The target is a DUF4468 domain-containing protein from Flavobacterium.

Target sequence: MKTKLILLLLLCSFTSFSQTIEKLRVATKKIYDANYTMDFDTIVNLTYPKIVETLGGKNAMLNKLDSDYQNEEFRMRLELVTPVFQYSEIKKIEGKTFCVITYKNPIRYFFENKLDSDAAINKANWLTENSSTKEVFFEPKRNSINVKRISKLVAIADETTSKEWKFFNFDDSSQREIFKTLFIENTKKELGF

Starting minibinder sequence: NEEEKLEELREIIEKLKEEFSKEDFIELLLFVIKRLRKLVKYYSSKASKYPKGSPEAIAYKQIVRFLFKMIRVFMLRIFKLEEEIEEEEEQ

In silico complex, binder last:
């Protein structure tokens, strides 16, 4: 009797952990696909709630996302239909569950106004400084700049997310800053930040 | 409902693409998006004039969310047209 109960508890624990990993892979694909298709409503829904609150609520974040993807200067698009995600160890830190996700995430900026040589150089330099790669190049024929960047997501499940996976997008400087102010040094150190 | 309206919009866009060159159609779609963004600003402002959670604020915020869904339909079509132009140029 006692041995069968212990085996049942172990089996339940194993299936629960397997469900946690599967839910993470589904959520990660979902937020990437939402970025790829500019499904801003889904992006907001998968964003860690404190970020949405700090940015001024759902409508404020929708406006920011729209502006980030396209504005009077450019249209931006992700190039990969299916990226390859690298998942860190899932860590439990002070009642919160974390995973750091790293992936190649090349993007392309189409500029609405023709870039002359000086403007193209300045834009390429700015993008080099604001990405994790020096693989930035201008395509004059298409008036576009390609950036072969490496992206990071920090996935979090906690009570404020109802134990569902929500994300910090580390391509966004405001989300990086909110992460730094929201979590203590021990948490950041354990995640490699 | 909203999904049915968005599908009707996709069908209208698909029929209209034959009337324009791909480059001219992109310009038209960008113009429509600019008009939709003005409506987003208008209804966002209207929503902010009512108490949070009021029926009026909720209704205006729902309009804003639907406007963003419409913008997405247009932007995805622009994205597809840009891919087609690129493929033609590489031949």
């Amino acid at each position: 009797m006692k041995t069968k109960l212990i085996l049942l508890l172990l089996l339940c624990s194993f299936t629960s952990f397997s469900q946690t990993i599967e839910k993470l892979r589904v959520a990660t694909k979902k937020i990437y696909d939402a970025n790829y298709t500019m499904d801003f409503d889904t992006i907001v829904n998968l964003t860690y709630p404190k970020i949405v609150e700090t940015l001024g609520g759902k409508n404020a974040m929708l406006n920011k996302l729209d502006s980030d993807y396209q504005n009077e200067e450019f249209r931006m698009r992700l190039e990969l239909v299916t990226p390859v995600f690298q998942y860190s160890e899932i860590k439990k830190i002070e009642g919160k569950t974390f995973c750091v996700i790293t992936y190649k995430n090349p993007i392309r900026y189409f500029f609405e106004n023709k870039l002359d040589s000086d403007a193209a150089i300045n834009k390429a330099n700015w993008l080099t400084e604001n990405s994790s790669t020096k693989e930035v190049f201008f395509e004059p024929k298409r008036n576009s700049i390609n950036v072969k960047r490496i992206s990071k997501l920090v996935a979090i499940a906690d009570e404020t997310t109802s134990k569902e996976w929500k994300f910090f997008n580390f391509d966004d400087s405001s989300q990086r800053e909110i992460f730094k102010t929201l979590f203590i040094e021990n948490t950041k150190k354990e995640l490699g930040f | 409902n909203e999904e049915e309206k968005l599908e009707e919009l996709r069908e209208i866009i698909e029929k209209l693409k034959e009337e324009f060159s791909k480059e001219d159609f992109i310009e038209l779609l960008l113009f429509v998006i600019k008009r939709l963004r003005k409506l987003v600003k208008y209804y966002s402002s209207k929503a902010s004039k009512y108490p949070k959670g009021s029926p009026e604020a909720i209704a205006y915020k729902q309009i804003v969310r639907f406007l963003f869904k419409m913008i997405r339909v247009f932007m995805l079509r622009i994205f597809k047209l840009e891919e087609e132009i690129e493929e033609e140029e590489e031949q």

All structures and outcomes described here are computed predictions, and none has been measured experimentally.

Problem. The starting design is the first template, the best binder so far. Its Arg37, in helix 2, hydrogen bonds to Gln70 in a target loop. What does the swap R37Q do?

Solution. Predicted affinity decreases sharply, and the variant has no reliable docking position. This template may depend on a link to Gln70 that the shorter glutamine cannot supply.

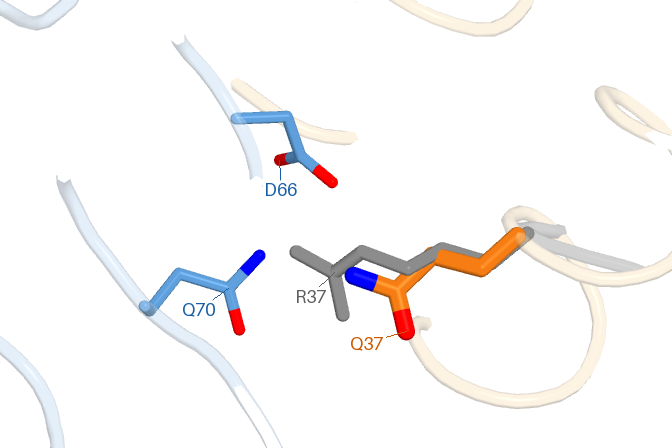
R37Q is overlaid on the template's pose near target Asp66 and Gln70, with the old side chain gray, the new one orange and target residues blue. In every panel, a dashed line is a polar contact in that particular model; only those that persist from model to model count as bonds in the text.

Problem. Binder Phe68, in helix 3, rests against Asn63 and Asp66 on a target helix. How does F68Y fare?

Solution. The swap is predicted to destabilize the complex greatly, leaving its geometry uncertain. Tyrosine adds only a hydroxyl, so there may be little room beyond the ring.

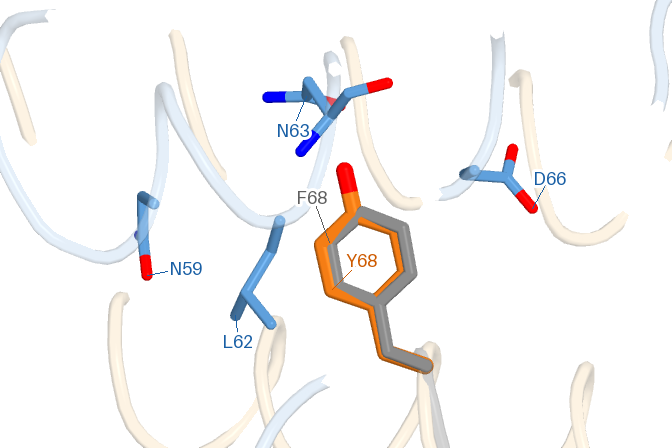
F68Y is overlaid on the template's pose beside target Asn59, Leu62, Asn63 and Asp66.

Problem. Along helix 3 from Phe68, binder Leu76 touches target Thr37 and Met38. What follows from F68T+L76E?

Solution. A large decrease in predicted affinity follows, with no dependable placement. A charge against Met38 could be costly, as could a branched threonine within a helix, but the two effects cannot be separated.

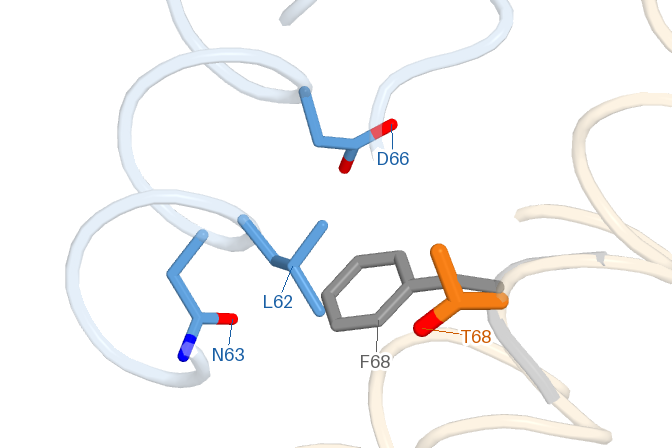
F68T is overlaid on the template's pose beside target Leu62, Asn63 and Asp66.

Problem. Binder Glu83, in helix 3, only grazes target Tyr36 and Arg77. What happens with E83Y?

Solution. Predicted affinity increases, and the variant becomes the template. Tyr83 makes no consistent contact, so the cause is unclear. Elsewhere, binder Arg37 shifts its hydrogen bond to the backbone of target Gln70, and the backbone of binder Lys61 bonds to target Asn59.

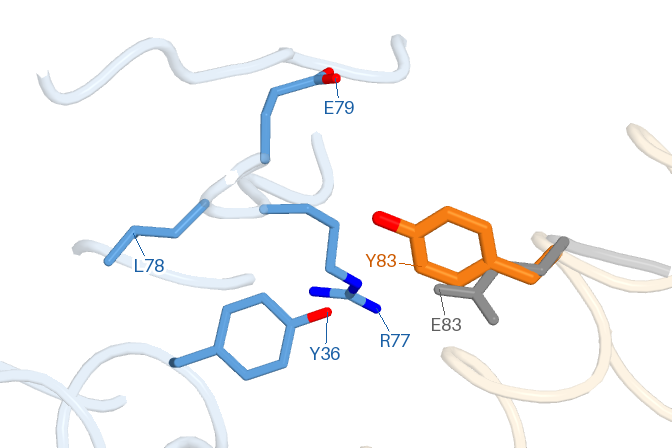
E83Y is shown with target Tyr36, Arg77, Leu78 and Glu79.

Problem. Binder Ile33, in helix 2, brushes target Gln70, while Phe79, in helix 3, lies against target Tyr36, Met38 and Arg77. What is the effect of I33R+F79N?

Solution. The pair is predicted to stabilize the complex, and both swaps are kept. Arg33 hydrogen bonds to target Gln70 and forms a salt bridge with Glu112, despite nearing the positive Arg75. Asn79 touches only target Arg77. Binder Lys41 now pairs with target Glu72, and Tyr83 meets target Arg77 and bonds to the Leu78 backbone, while the Lys61 bond disappears. Arginine may bridge the loops as the smaller asparagine lets helix 3 settle, but neither swap is tested alone.

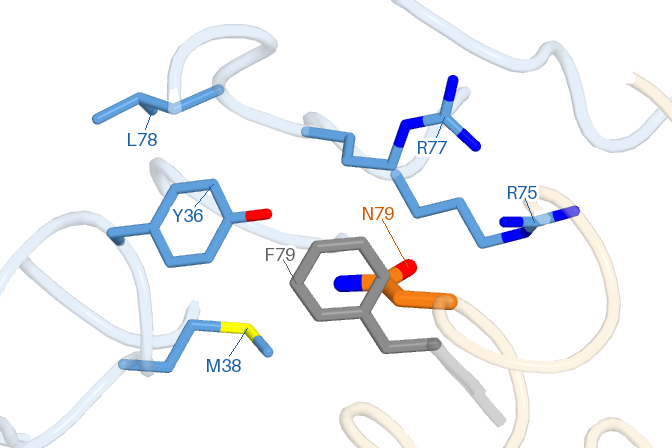
F79N is shown with target Tyr36, Met38, Arg75, Arg77 and Leu78.

Problem. Binder Glu82, in helix 3, forms a salt bridge with Arg75 and touches Phe110, both on target strands. How does E82Q compare?

Solution. Predicted affinity decreases steeply, and no trustworthy arrangement emerges. Glutamine keeps the size but removes the charge, which suggests that this arginine-rich surface needs an acid here.

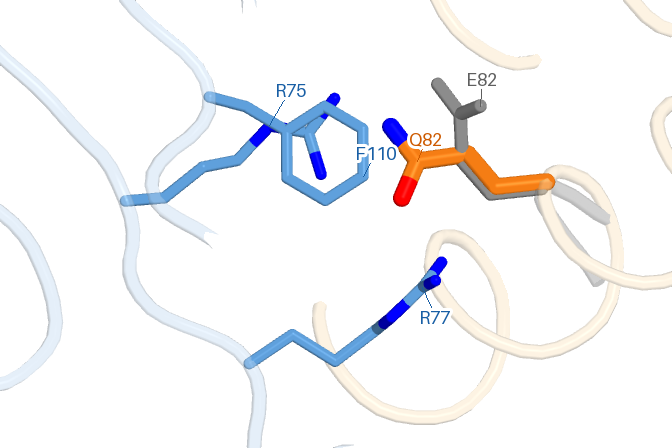
E82Q is overlaid on the template's pose near target Arg75, Arg77 and Phe110.

Problem. Binder Arg65, in helix 3, hydrogen bonds to target Asn59 and contacts Leu62. What does R65F bring?

Solution. It brings an increase in predicted affinity and enters the template. Phe65 lies against target Asn59 and Asn63, and binder Tyr83 gains contact with target Tyr36. The ring may cover this helix better, and it removes a positive charge that sat near target Lys58 in the starting design.

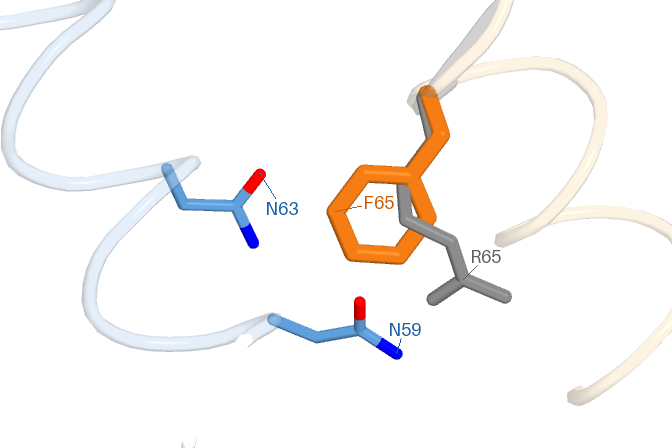
R65F is shown with target Asn59 and Asn63, the old binder overlaid on the new pose.

Problem. Binder Glu19, in helix 1, has no lasting contact with the target. What comes of E19I?

Solution. Predicted affinity is essentially unchanged, and the template stays. Isoleucine makes no lasting contact either, as fits a position away from the interface.

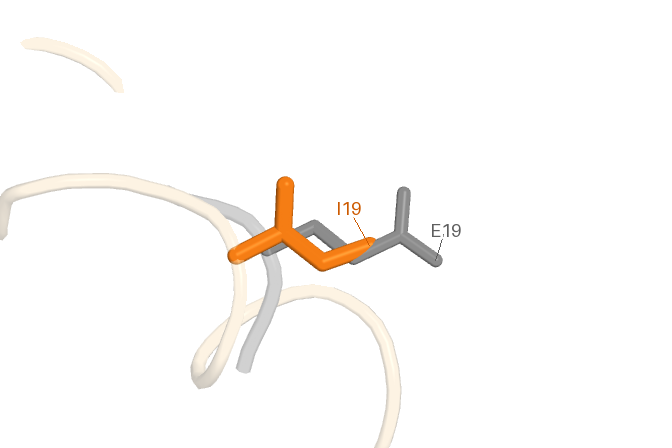
E19I is shown with no target residue close enough to draw.

Problem. Binder Lys41, in helix 2, forms a salt bridge with target Glu72. Binder Glu82 now pairs with both target Arg75 and Arg77 and touches Phe110. What does K41M+E82K do?

Solution. This combination is predicted to destabilize the complex severely. The binder docks differently, with Met41 against target Tyr36, Thr37 and Val81 and Lys82 making no stable contact. Repulsion between Lys82 and the arginines would agree with the E82Q result, though losing the Lys41 bridge may also contribute.

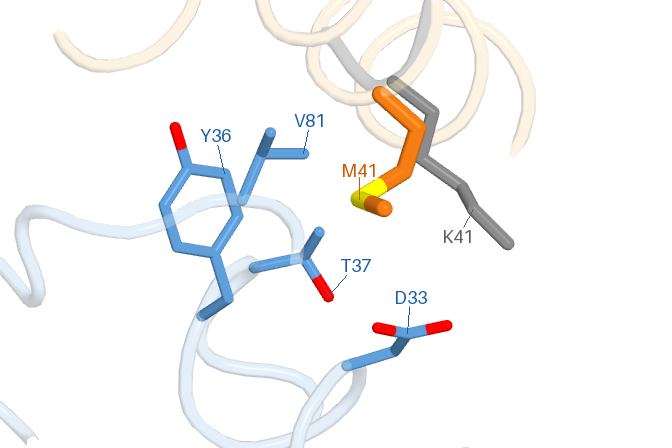
K41M is shown with target Asp33, Tyr36, Thr37 and Val81, the old binder overlaid on the new pose.

Problem. Near the end of helix 3, binder Glu89 forms a salt bridge with target Arg142. How does E89D fare?

Solution. Predicted affinity holds about level, so the template is retained. The shorter aspartate loses the bridge, suggesting that this peripheral pairing contributes little.

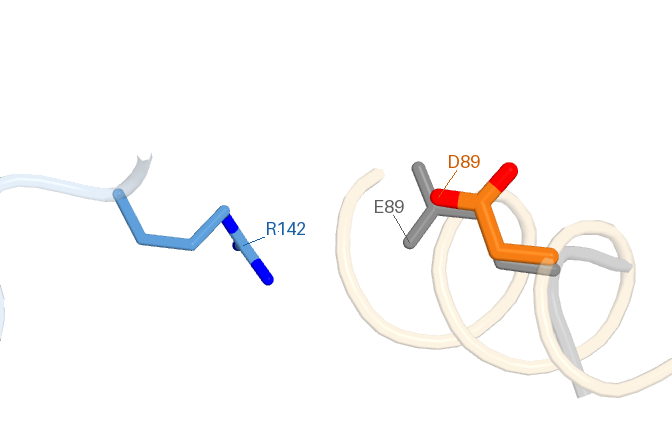
E89D is shown with target Arg142.

Problem. Binder Arg72, in helix 3, touches target Phe40 and pairs with Asp66, while Glu82 engages target Arg75, Arg77 and Phe110. What results from R72I+E82Q?

Solution. Predicted affinity decreases greatly, and the binder cannot be placed with confidence. Both swaps remove charges used in salt bridges. Since E82Q was very damaging alone in an earlier template, this trial says little about Ile72.

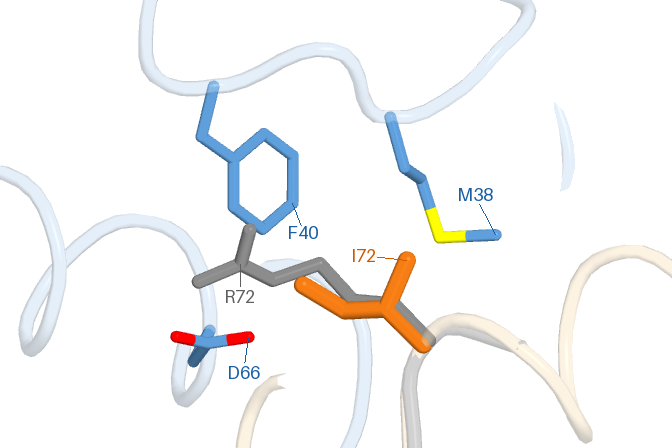
R72I is overlaid on the template's pose near target Met38, Phe40 and Asp66.

Problem. In the current template, binder Phe68 contacts target Asp66. What happens with F68L?

Solution. There is no appreciable change in predicted affinity, and the swap is not adopted. Leu68 still touches Asp66, although binder Lys34 loses a salt bridge with target Glu112. The aromatic ring appears dispensable in this template.

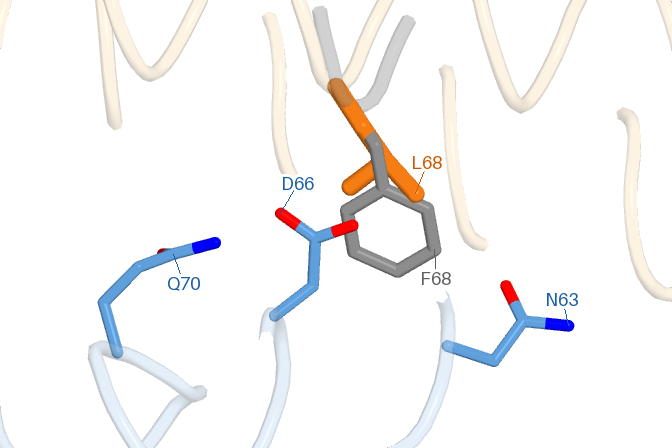
F68L is shown with target Asn63, Asp66 and Gln70.

Problem. In helix 3, binder Met75 nestles against target Met38, Gln70 and Arg75, and Ile85 skims target Arg142. What is the effect of M75Y+I85E?

Solution. Together they are predicted to destabilize the complex. Tyr75 keeps target Met38 and bonds to the Met76 backbone but leaves Gln70 and Arg75, while Glu85 finds no regular partner. Other contacts shift: binder Arg37 pairs with target Asp66, and the Lys41 bridge to target Glu72 breaks. A rigid ring may fit this central site less well than flexible methionine, though neither swap is isolated.

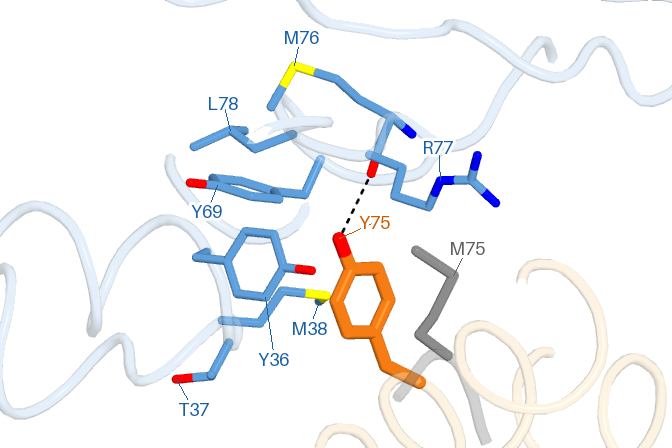
M75Y is shown with target Tyr36, Thr37, Met38, Tyr69, Met76, Arg77 and Leu78.

Problem. Binder Leu30, in helix 2, leans on target Arg75, and Ile71, in helix 3, on target Gln70. How does L30D+I71L compare?

Solution. The decrease in predicted affinity is large. Leu71 still touches target Gln70, and Asp30 forms a salt bridge with target Arg75 but sits near the negative Glu112. Binder Arg33 also lies close to target Arg75. Like charges and lost nonpolar packing may outweigh the new bridge, and the altered shape at position 71 could matter too.

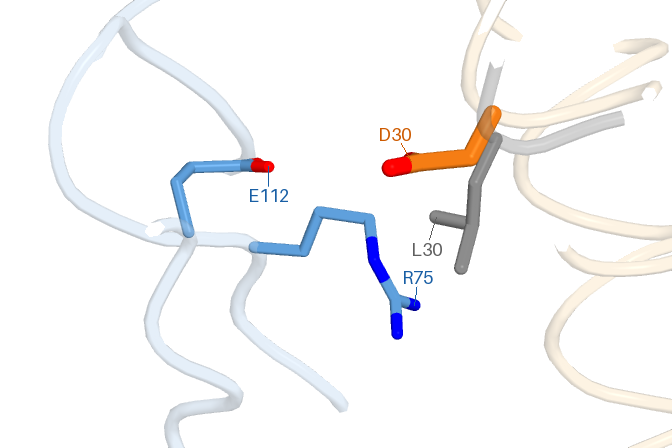
L30D is shown with target Arg75 and Glu112.

Problem. Binder Phe68 and Arg72 both meet target Asp66, the arginine through a salt bridge, and Arg72 also touches target Phe40. What does F68L+R72K do?

Solution. Predicted affinity decreases. Leu68 stays against Asp66, while Lys72 contacts target Met38 and Phe40 without forming the bridge. F68L alone was neutral in this same template, which points to R72K. Positive charge seems insufficient without arginine's reach and hydrogen-bonding geometry.

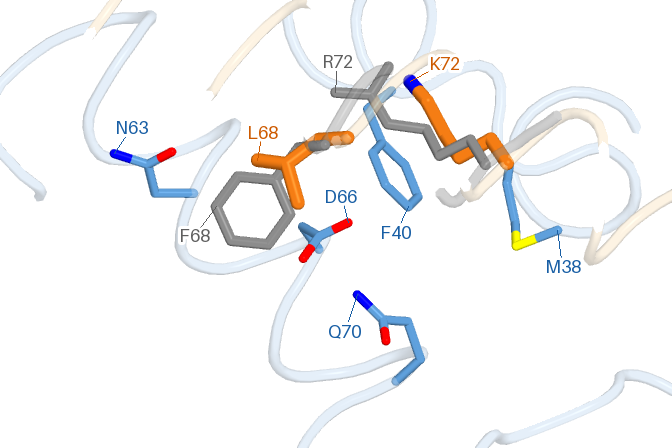
R72K and F68L are shown with target Met38, Phe40, Asn63, Asp66 and Gln70.

Problem. Binder Ile71 rests on target Gln70, next to Arg72 with its contacts to target Phe40 and Asp66. What follows from I71Q+R72E?

Solution. Strong destabilization of the complex is predicted. Gln71 hydrogen bonds to Gln70, but Glu72 touches only target Met38. Binder Arg37 takes over the bridge to Asp66, and Phe65 loses target Asn63. Placing an acid near Asp66 is a plausible cause, in line with the other swaps at position 72, although Gln71 may share responsibility.

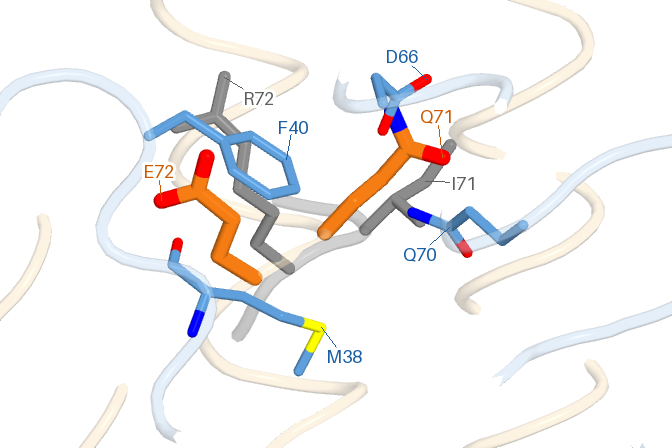
R72E and I71Q are shown with target Met38, Phe40, Asp66 and Gln70.

Problem. Binder Arg37 now lies against target Gln70 and Asn71, and Phe68 against target Asp66. How does R37L+F68N fare?

Solution. Predicted affinity increases, and both swaps are carried forward. Leu37 sits on target Asn71 and Glu72, while Asn68 keeps the Asp66 contact. Unlike in the R37Q trial, binder Arg33 is present to bond to Gln70, which may free position 37 for nonpolar packing. Asparagine may suit the polar target helix, but the gain cannot be assigned to either swap.

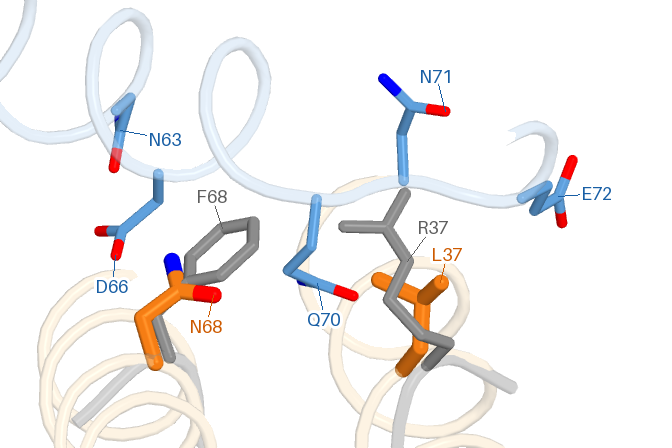
R37L and F68N are shown with target Asn63, Asp66, Gln70, Asn71 and Glu72.

That variant is the best overall. It carries I33R+R37L+R65F+F68N+F79N+E83Y, has a confidently modelled interface, and far exceeds the starting design in predicted affinity.

Final sequence: NEEEKLEELREIIEKLKEEFSKEDFIELLLFVRKRLLKLVKYYSSKASKYPKGSPEAIAYKQIVFFLNKMIRVFMLRINKLEYEIEEEEEQ

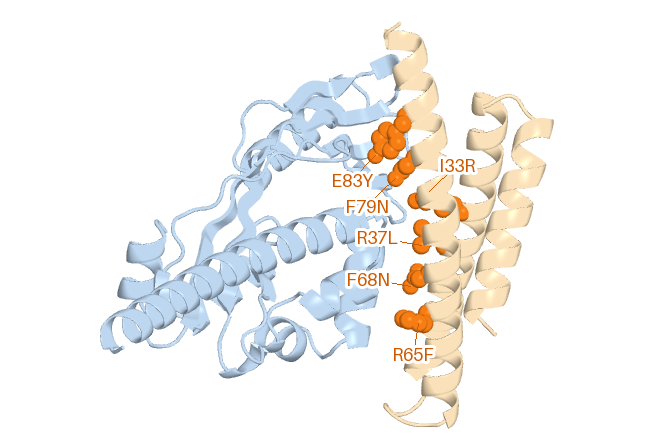
The final complex is shown with the target pale blue, the binder pale orange and side chains that differ from the start as orange spheres.

The predictions favor a binder whose helices 2 and 3 match the target's separate patches of charge. The clearest preferences are for Glu82 facing target Arg75 and Arg77, and for Arg72 pairing with target Asp66 beside Met38 and Phe40. Binder Glu86 adds bridges to target Arg77, Arg108 and Arg142, though it was never varied. Binder Arg33 reaches target Gln70, Asn71 and Glu112, with Lys34 also pairing with Glu112.

Around these charges, the favored design keeps nonpolar Leu30 on target Arg75, Leu37 on Asn71 and Glu72, Ile71 on Gln70, Met75 on Met38 and Leu76 on Thr37. It uses compact asparagines at binder positions 68 and 79, and Tyr83 against target Tyr36, Arg77 and Leu78. Phe65 improved predicted affinity, although it is not among the final contacts. Positions 19 and 89 tolerated the swaps tried.

The predictions argue against removing the charge at binder position 82, replacing Arg72, or disturbing Arg37 without another partner for target Gln70. Tyrosine at 68 also fared poorly, as did paired swaps that put tyrosine at 75 or an acid at 30 or 76.